Client: The target is a bacterial DUF488 family protein: MIRLQRVYDEHGPDSRAGTRFLVDRLWPRGLKKADLHLDGWPREVGPSTELRRWFAHDVERWDEFRRRYTRELDAHHDAWEPLLEAARQGRVTLLFGARDTEHNNAVVLKDYLEARLKRPARTKPRRTVH

The starting nanobody, numbered sequentially along its chain, is: QVQLQESGGGLVQAGGSLRLSCTTSGFTSNFFVLSWFRQAPGEEREFVGAIRAYRGKTDYADSVKGRFTISRDNAKNTFYLQMNSLKTEDTAVYYCAKSLDFSISSSPGDMDYWGQGTQVTVSS

The predicted pose of the binder on its target:
Amino acid sequence: MIRLQRVYDEHGPDSRAGTRFLVDRLWPRGLKKADLHLDGWPREVGPSTELRRWFAHDVERWDEFRRRYTRELDAHHDAWEPLLEAARQGRVTLLFGARDTEHNNAVVLKDYLEARLKRPARTKPRRTVH
Amino acid sequence: QVQLQESGGGLVQAGGSLRLSCTTSGFTSNFFVLSWFRQAPGEEREFVGAIRAYRGKTDYADSVKGRFTISRDNAKNTFYLQMNSLKTEDTAVYYCAKSLDFSISSSPGDMDYWGQGTQVTVSS
Repeated sequence: MIRLQRVYDEHGPDSRAGTRFLVDRLWPRGLKKADLHLDGWPREVGPSTELRRWFAHDVERWDEFRRRYTRELDAHHDAWEPLLEAARQGRVTLLFGARDTEHNNAVVLKDYLEARLKRPARTKPRRTVH
Repeated sequence: QVQLQESGGGLVQAGGSLRLSCTTSGFTSNFFVLSWFRQAPGEEREFVGAIRAYRGKTDYADSVKGRFTISRDNAKNTFYLQMNSLKTEDTAVYYCAKSLDFSISSSPGDMDYWGQGTQVTVSS
């Protein structure tokens, strides 16, 4: 199960269970590493600086942001593959800083990973024999 | 309060072997990279090798490939650097470091936590 948590909001017990990853490219202002209890901060999984600046939290650009960010994720398999495996093993919380909790990179990443959780592992034999 | 502690350094003759240990405090997940660096006096910290804790995949600097091996003790929060065929050029303070970014293993500036270091001296 993949959950979202804004870093500046209260972190409840469910958000603290499992593994916790910051998925923004930039560190959230005013917070220390100790405040977030991170398991990881895979910076390359966050949207590029160009895409983030272009989007600028403009809701009218949301559909195009989703498309462009999805293309960036397709190009950065190694950055998000550990997140997918963590989600197969247990709870994952994706931490993000954006004020708009419905139109941000973590929402897109959650959807991206959930779609891939429904797929069988690709065809290197799973150490499976014949 | 993440802490890293190296141990196992010492004096060894050229051609010999030595195993360093890095013990991590706090055992919460495998989603990090553990890296070894070394620093000779007057030099910058130099990448030696890294292990992705999750899958155990390793990567090494060209200068140590085939001689150094990184491994993990799954029963403990301990990582090892096995150093074989040691040369006088391997003399340095060796550090373990941890990055929260799984795609970064070789840059000192991208490490989030550092150990105190352990001295390795290779005599001729």

Consultant: All structures and binding changes here are computational predictions, not experimental observations.

Client: What happens with S29E+Y54G+S103D+D112S, spread over all three CDR loops?

Consultant: This mutant is predicted to bind far worse. In the starting design, Y54 rests against target E85 and D112 forms a salt bridge with target K33, and both side chains are lost. S29 and S103 graze target D39 and E44, so acids there may be repelled. No reliable pose emerges to separate these possibilities.

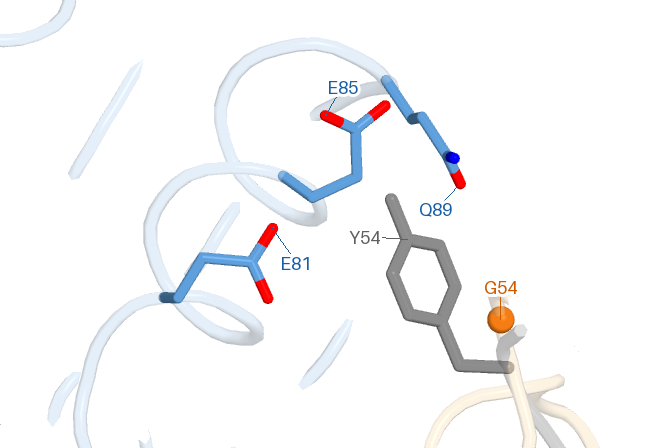
Y54G laid onto the earlier pose, with the old side chain gray, the new one orange, and target E81, E85 and Q89 blue. These views use one predicted model apiece and draw its polar contacts as dashes; some don't hold up in repeat predictions, and the text doesn't count them.

Client: And Y54F+F102E, in CDR2 and CDR3?

Consultant: The pair is expected to hurt. F54 still lies against target E85, but E102 only brushes target P82, where F102 nestled among F21, P42, P82 and L83. Binder D101 also slips off target P42. Trading a ring for a charge in that hydrophobic patch is the likely cost.

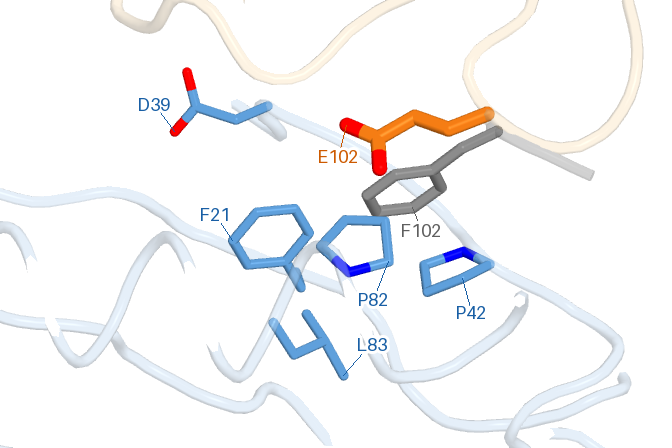
F102E beside target F21, D39, P42, P82 and L83.

Client: What about R55H+L100N+D101W+F102V, mostly in CDR3?

Consultant: It is predicted to destabilize the complex greatly. The swaps remove the charges that paired R55 with target E81 and D101 with target R43, along with the leucine against target L38, G40 and W41 and the ring at 102. The mutant cannot be placed confidently, so its new contacts are unknown.

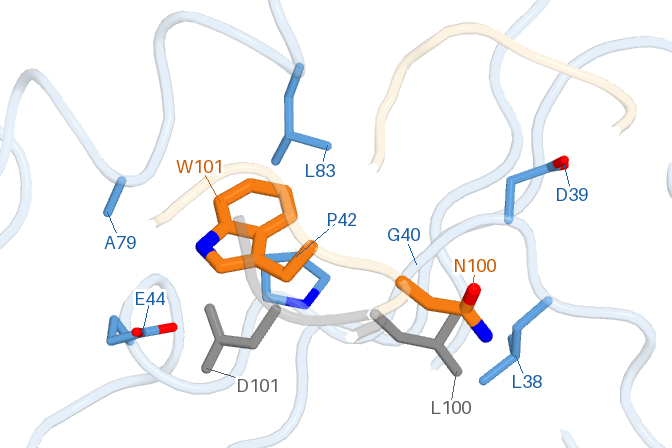
D101W and L100N with target L38, D39, G40 and P42.

Client: How does F31Y+D101K+F102E+S103E fare, in CDR1 and CDR3?

Consultant: It is expected to hurt badly, with no dependable pose. F31 and F102 both touched target F21 and P82, and both become more polar. D101K puts a positive charge where an acid paired with target R43. Any of these could contribute.

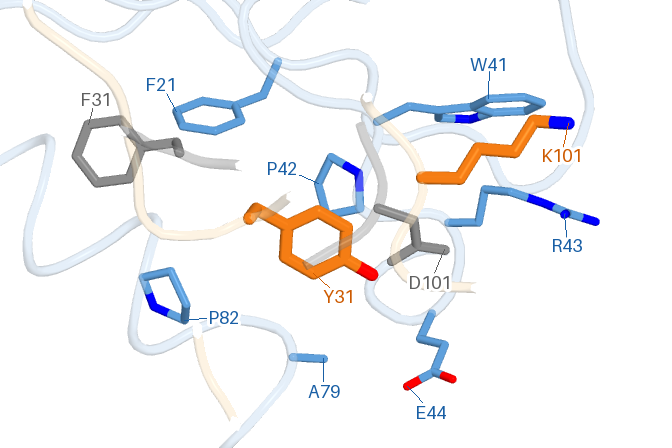
F31Y and D101K near target F21, W41, R43 and P82.

Client: What does T28K+D112W do, in the same loops?

Consultant: It is predicted to bind better, and becomes the working design. T28 hydrogen-bonded to target D39; the longer, positive K28 forms a salt bridge with it and reaches the backbone of target G18. W112 gives up the salt bridge to target K33 but lays its broad ring against W27, K33 and W41. Binder S103 gains a hydrogen bond to target E44, while D101 loses one to the target backbone. Neither swap can be credited alone.

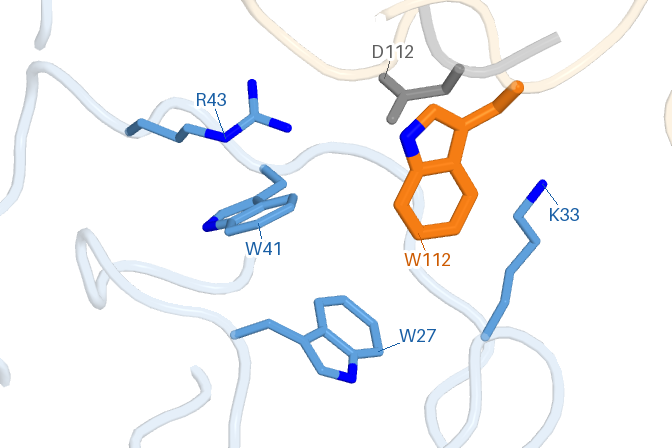
D112W among target W27, K33, W41 and R43.

Client: From there, what about Y54F+F102E+W112D?

Consultant: Binding is predicted to worsen. The pose shifts and F54 spreads over target E81, P82 and E85, but E102 holds none of the old ring's hydrophobic contacts. D112 regains the salt bridge to target K33 while losing W27 and W41. The lost packing seems to outweigh the gains.

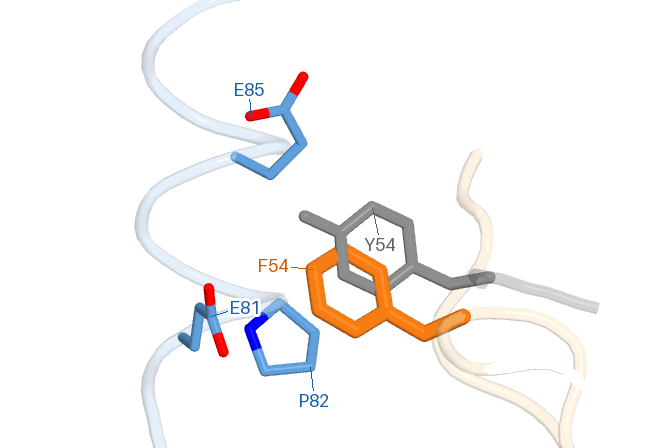
Y54F next to target E81, P82 and E85.

Client: And K28T+F102N+S103R+W112D?

Consultant: This one is expected to hurt a great deal. It undoes both adopted swaps, and in a shifted pose N102 exchanges the hydrophobic patch for a hydrogen bond to the backbone of target D78. R103 turns the hydrogen bond with target E44 into a salt bridge, apparently too little to compensate.

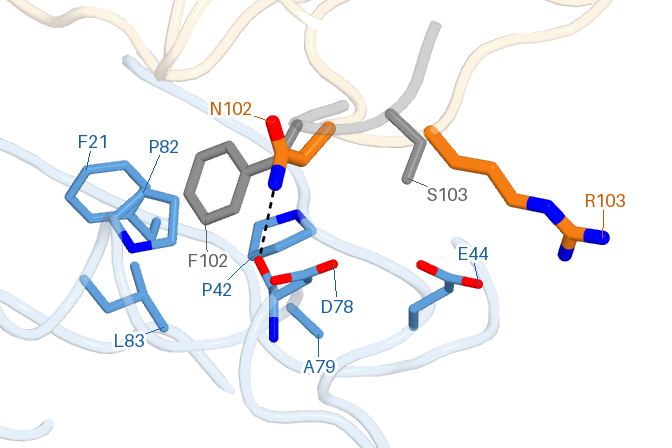
F102N and S103R with target F21, P42, E44, D78 and P82.

Client: What about Y54F+F102E+G109P, which puts a proline in CDR3?

Consultant: It is predicted to stabilize the complex, and all three swaps join the working design. The binder shifts: F54 covers target E81, P82 and E85, F31 moves from target E85 and A86 to G40 and P42, and R55 hydrogen-bonds to the backbone of target D78. E102 only skims the target. P109 grazes target K33, where glycine made no lasting contact, and may stiffen the loop favorably. Still, Y54F+F102E never appears alone on this background, so proline's role is an inference.

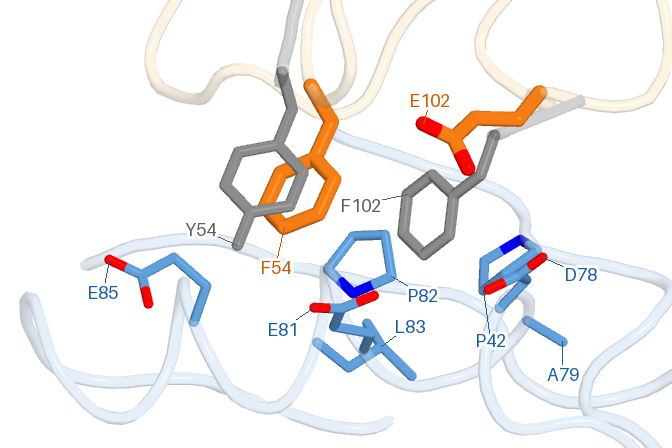
F102E and Y54F near target P42, D78, E81, P82 and E85.

Client: How does K28T+A53V+D110G+W112D compare, with swaps in every loop?

Consultant: It is predicted to bind worse. As the pose shifts, T28 loses the lysine's hold on target G18 and D39. D112 keeps only target K33, where tryptophan also covered W27, L38 and W41. Those losses are the likely cause, since binder positions 53 and 110 make no stable contact before or after.

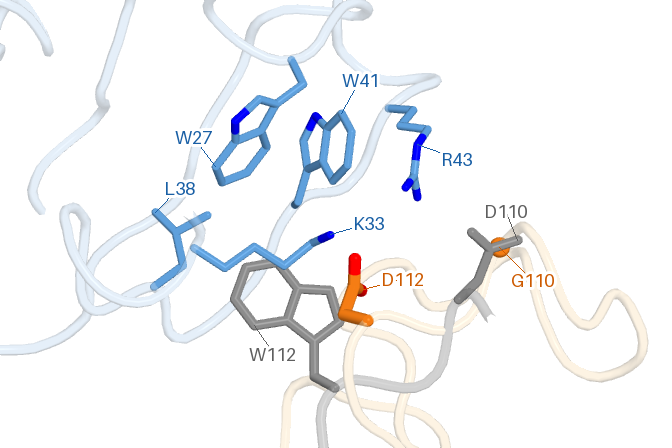
W112D and D110G with target W27, K33, L38 and W41.

Client: And I104M+D110G+W112D, all within CDR3?

Consultant: The complex is predicted to be strongly destabilized. M104 just brushes target R43, as isoleucine did. D112 again replaces broad aromatic packing with a salt bridge to target K33, and binder R55 lets go of target D78. Keeping K28 is not enough here.

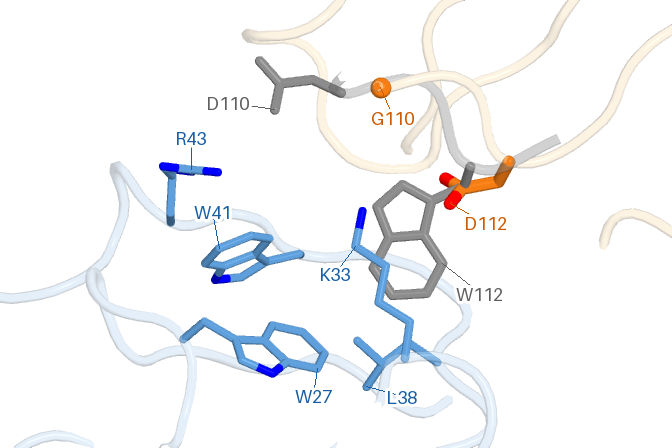
W112D and D110G beside target W27, K33, W41 and R43.

Client: What comes of N30D+S105Y, in CDR1 and CDR3?

Consultant: Predicted binding is about the same, so the working design stays. Neither position engages the target steadily with its old or new side chain, which probably explains the tolerance.

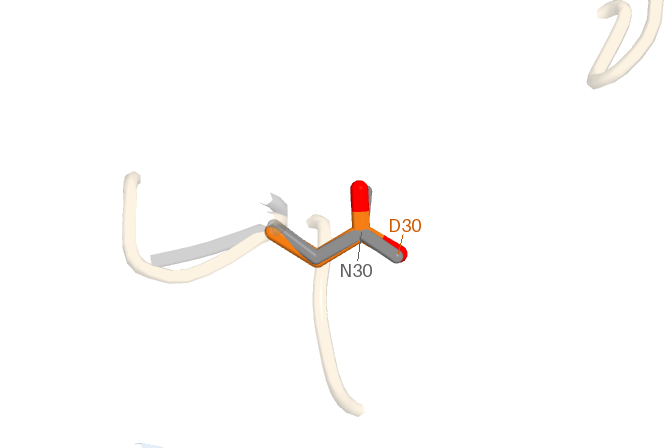
N30D, with no target residue close enough to draw.

Client: What about K28T+D110G+W112D?

Consultant: It is expected to hurt severely. T28 offers target D39 a hydrogen bond in place of a salt bridge, D112 again holds only target K33, and R55 loses its bond to the backbone of target D78. The same swaps did less harm alongside A53V, although that valine has no contact to explain the difference.

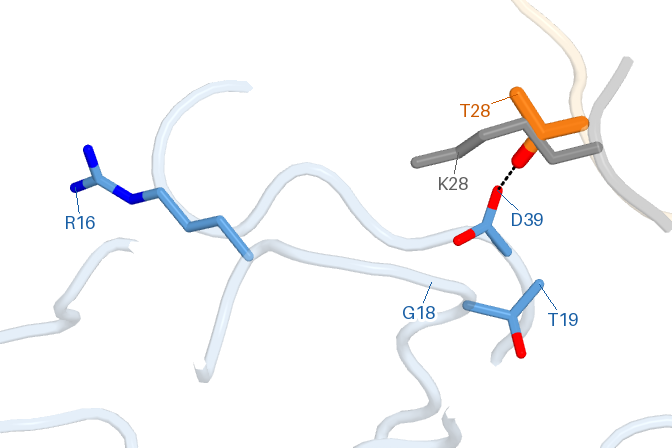
K28T near target R16, G18, T19 and D39.

Client: And S29I+S105Y+D110G+W112D, in CDR1 and CDR3?

Consultant: This mutant is predicted to bind better and becomes the working design. I29, Y105 and G110 have no lasting target contact, and D112 trades the tryptophan's packing for the salt bridge to target K33. The pose shifts, however: F31 leaves target F21 for E85, A86 and Q89, while K28 releases target G18 and D39.

The swapped residues' own contacts don't explain the gain. Since D110G+W112D featured in losing mutants, S29I, S105Y or both may act indirectly, by changing how the loops sit.

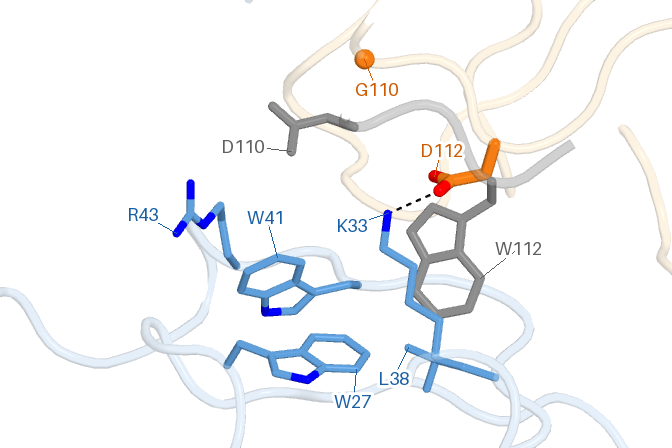
W112D and D110G alongside target W27, K33, L38 and W41.

Client: What does G26N+F32H+F54W do, in CDR1 and CDR2?

Consultant: Much worse binding is predicted. F32 lay against target F21, D39 and G40, and the smaller, more polar histidine retains only D39. The bulkier W54 keeps target E81 and P82 but loses E85, and binder A53 comes off P82. Position 26 merely grazes target D39 either way, so the ring swaps are the likelier causes.

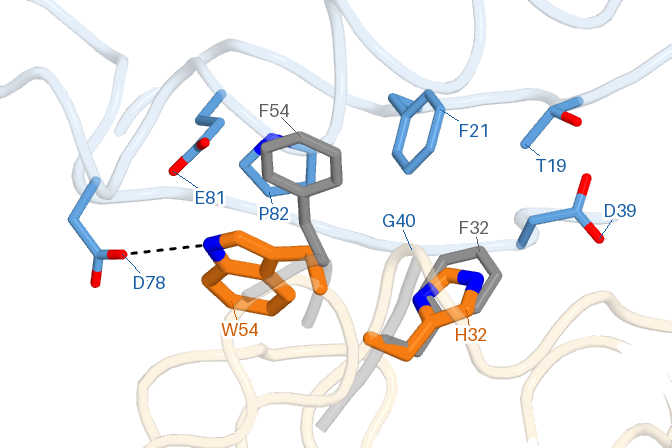
F32H and F54W with target F21, D39, G40, E81 and P82.

Client: How about K28T+D101N+E102N+S103R, mainly in CDR3?

Consultant: It is predicted to destabilize the complex heavily, and no trustworthy pose is found. In the working design, D101 pairs with target R43, and E102 now lies against target W41 and P42, with a backbone hydrogen bond to W41. Removing both acids and adding arginine near R43 may turn attraction into repulsion. K28 by now only skims target Q89.

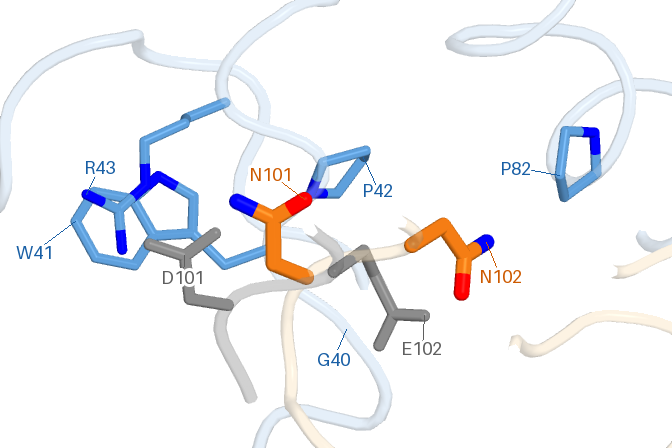
D101N and E102N beside target G40, W41, P42 and R43.

Client: And F31R+R52S+F54N, in CDR1 and CDR2?

Consultant: These swaps are expected to hurt greatly. F31 covered target E85, A86 and Q89, and F54 covered E81, P82 and E85, while R52 had no steady partner. Polar replacements probably cannot cover that helical surface as the flat rings do, though the mutant's pose is too uncertain to tell.

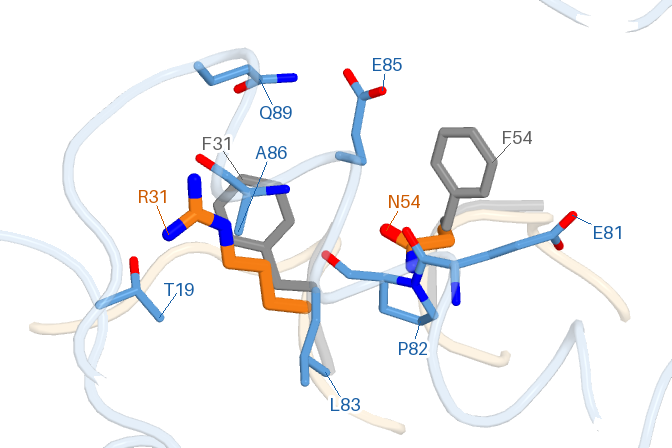
F31R and F54N laid onto the earlier pose, near target E81, P82, E85, A86 and Q89.

Client: What about F31H+A53L+F54K+R55S, in those same loops?

Consultant: It is predicted to bind far worse. K54 gains a salt bridge to target E85 but loses the ring's packing, S55 gives up the bridge to target E81, and L53 leaves target P82. H31 touches only P82, and the shifted pose pulls binder F32 off target F21, D39 and G40. A new charge pair apparently cannot replace so much fit.

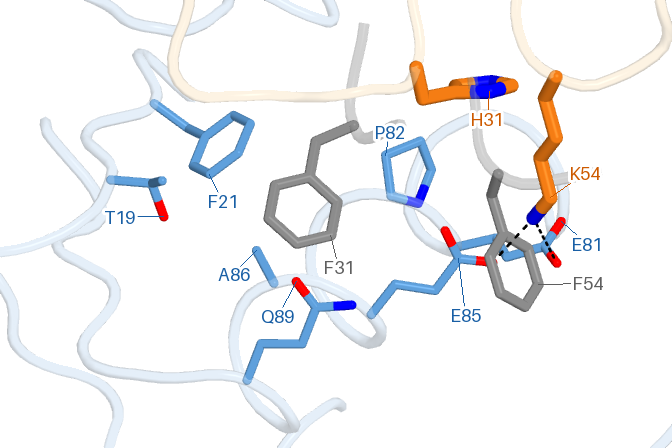
F31H and F54K with target E81, P82, E85, A86 and Q89.

Client: And F32N+R55Q+L100V+Y105H, across all three loops?

Consultant: A large destabilization is predicted. N32 hydrogen-bonds to the backbone of target D39 but lacks the ring's packing, and neutral Q55 loses the salt bridge to target E81. In the shifted pose, V100 touches target W27, K33 and W41 without the backbone hydrogen bond that L100 made to W41. Position 105 stays out of contact.

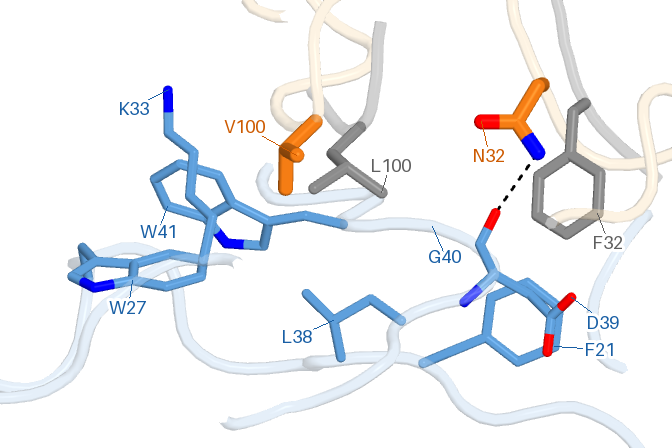
L100V and F32N among target F21, W27, K33, D39 and W41.

Client: Which design comes out best overall?

Consultant: The working design, which carries T28K+S29I+Y54F+F102E+S105Y+G109P+D110G, with position 112 back to its original aspartate. It is predicted to bind far better than the start, with a confidently modelled interface. Its sequence is: QVQLQESGGGLVQAGGSLRLSCTTSGFKINFFVLSWFRQAPGEEREFVGAIRAFRGKTDYADSVKGRFTISRDNAKNTFYLQMNSLKTEDTAVYYCAKSLDESIYSSPPGMDYWGQGTQVTVSS

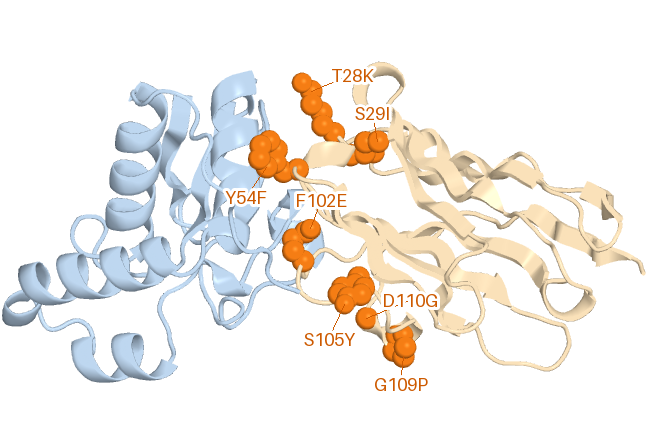
The final complex, with the target pale blue, the binder pale orange and side chains that differ from the start as orange spheres.

Client: So what does this target want from a binder?

Consultant: The predictions favor phenylalanines at binder positions 31 and 54 against the target's helical surface from E81 to Q89, with a small A53 beside target P82 and another phenylalanine at 32 over target F21, D39 and G40. In CDR3, L100 and E102 pack against the target and pair their backbones with its W41, while K98 bonds to the backbone of its D39. Complementary charges complete the site: binder R55 with target E81, D101 with R43, and D112 with K33.

Some preferences depend on context. Glutamate at 102 appears in improved designs only alongside P109, and position 112 can use either tryptophan's packing or aspartate's salt bridge, depending on the accompanying swaps. Residues with little direct contact may therefore matter by setting the pose.

The predictions disfavor mutants that put polar or charged side chains at 31, 32 or 54, replace L100, or remove the charges at 55 and 101. Because those swaps come in groups, the overall pattern is firmer than the verdict on any single position.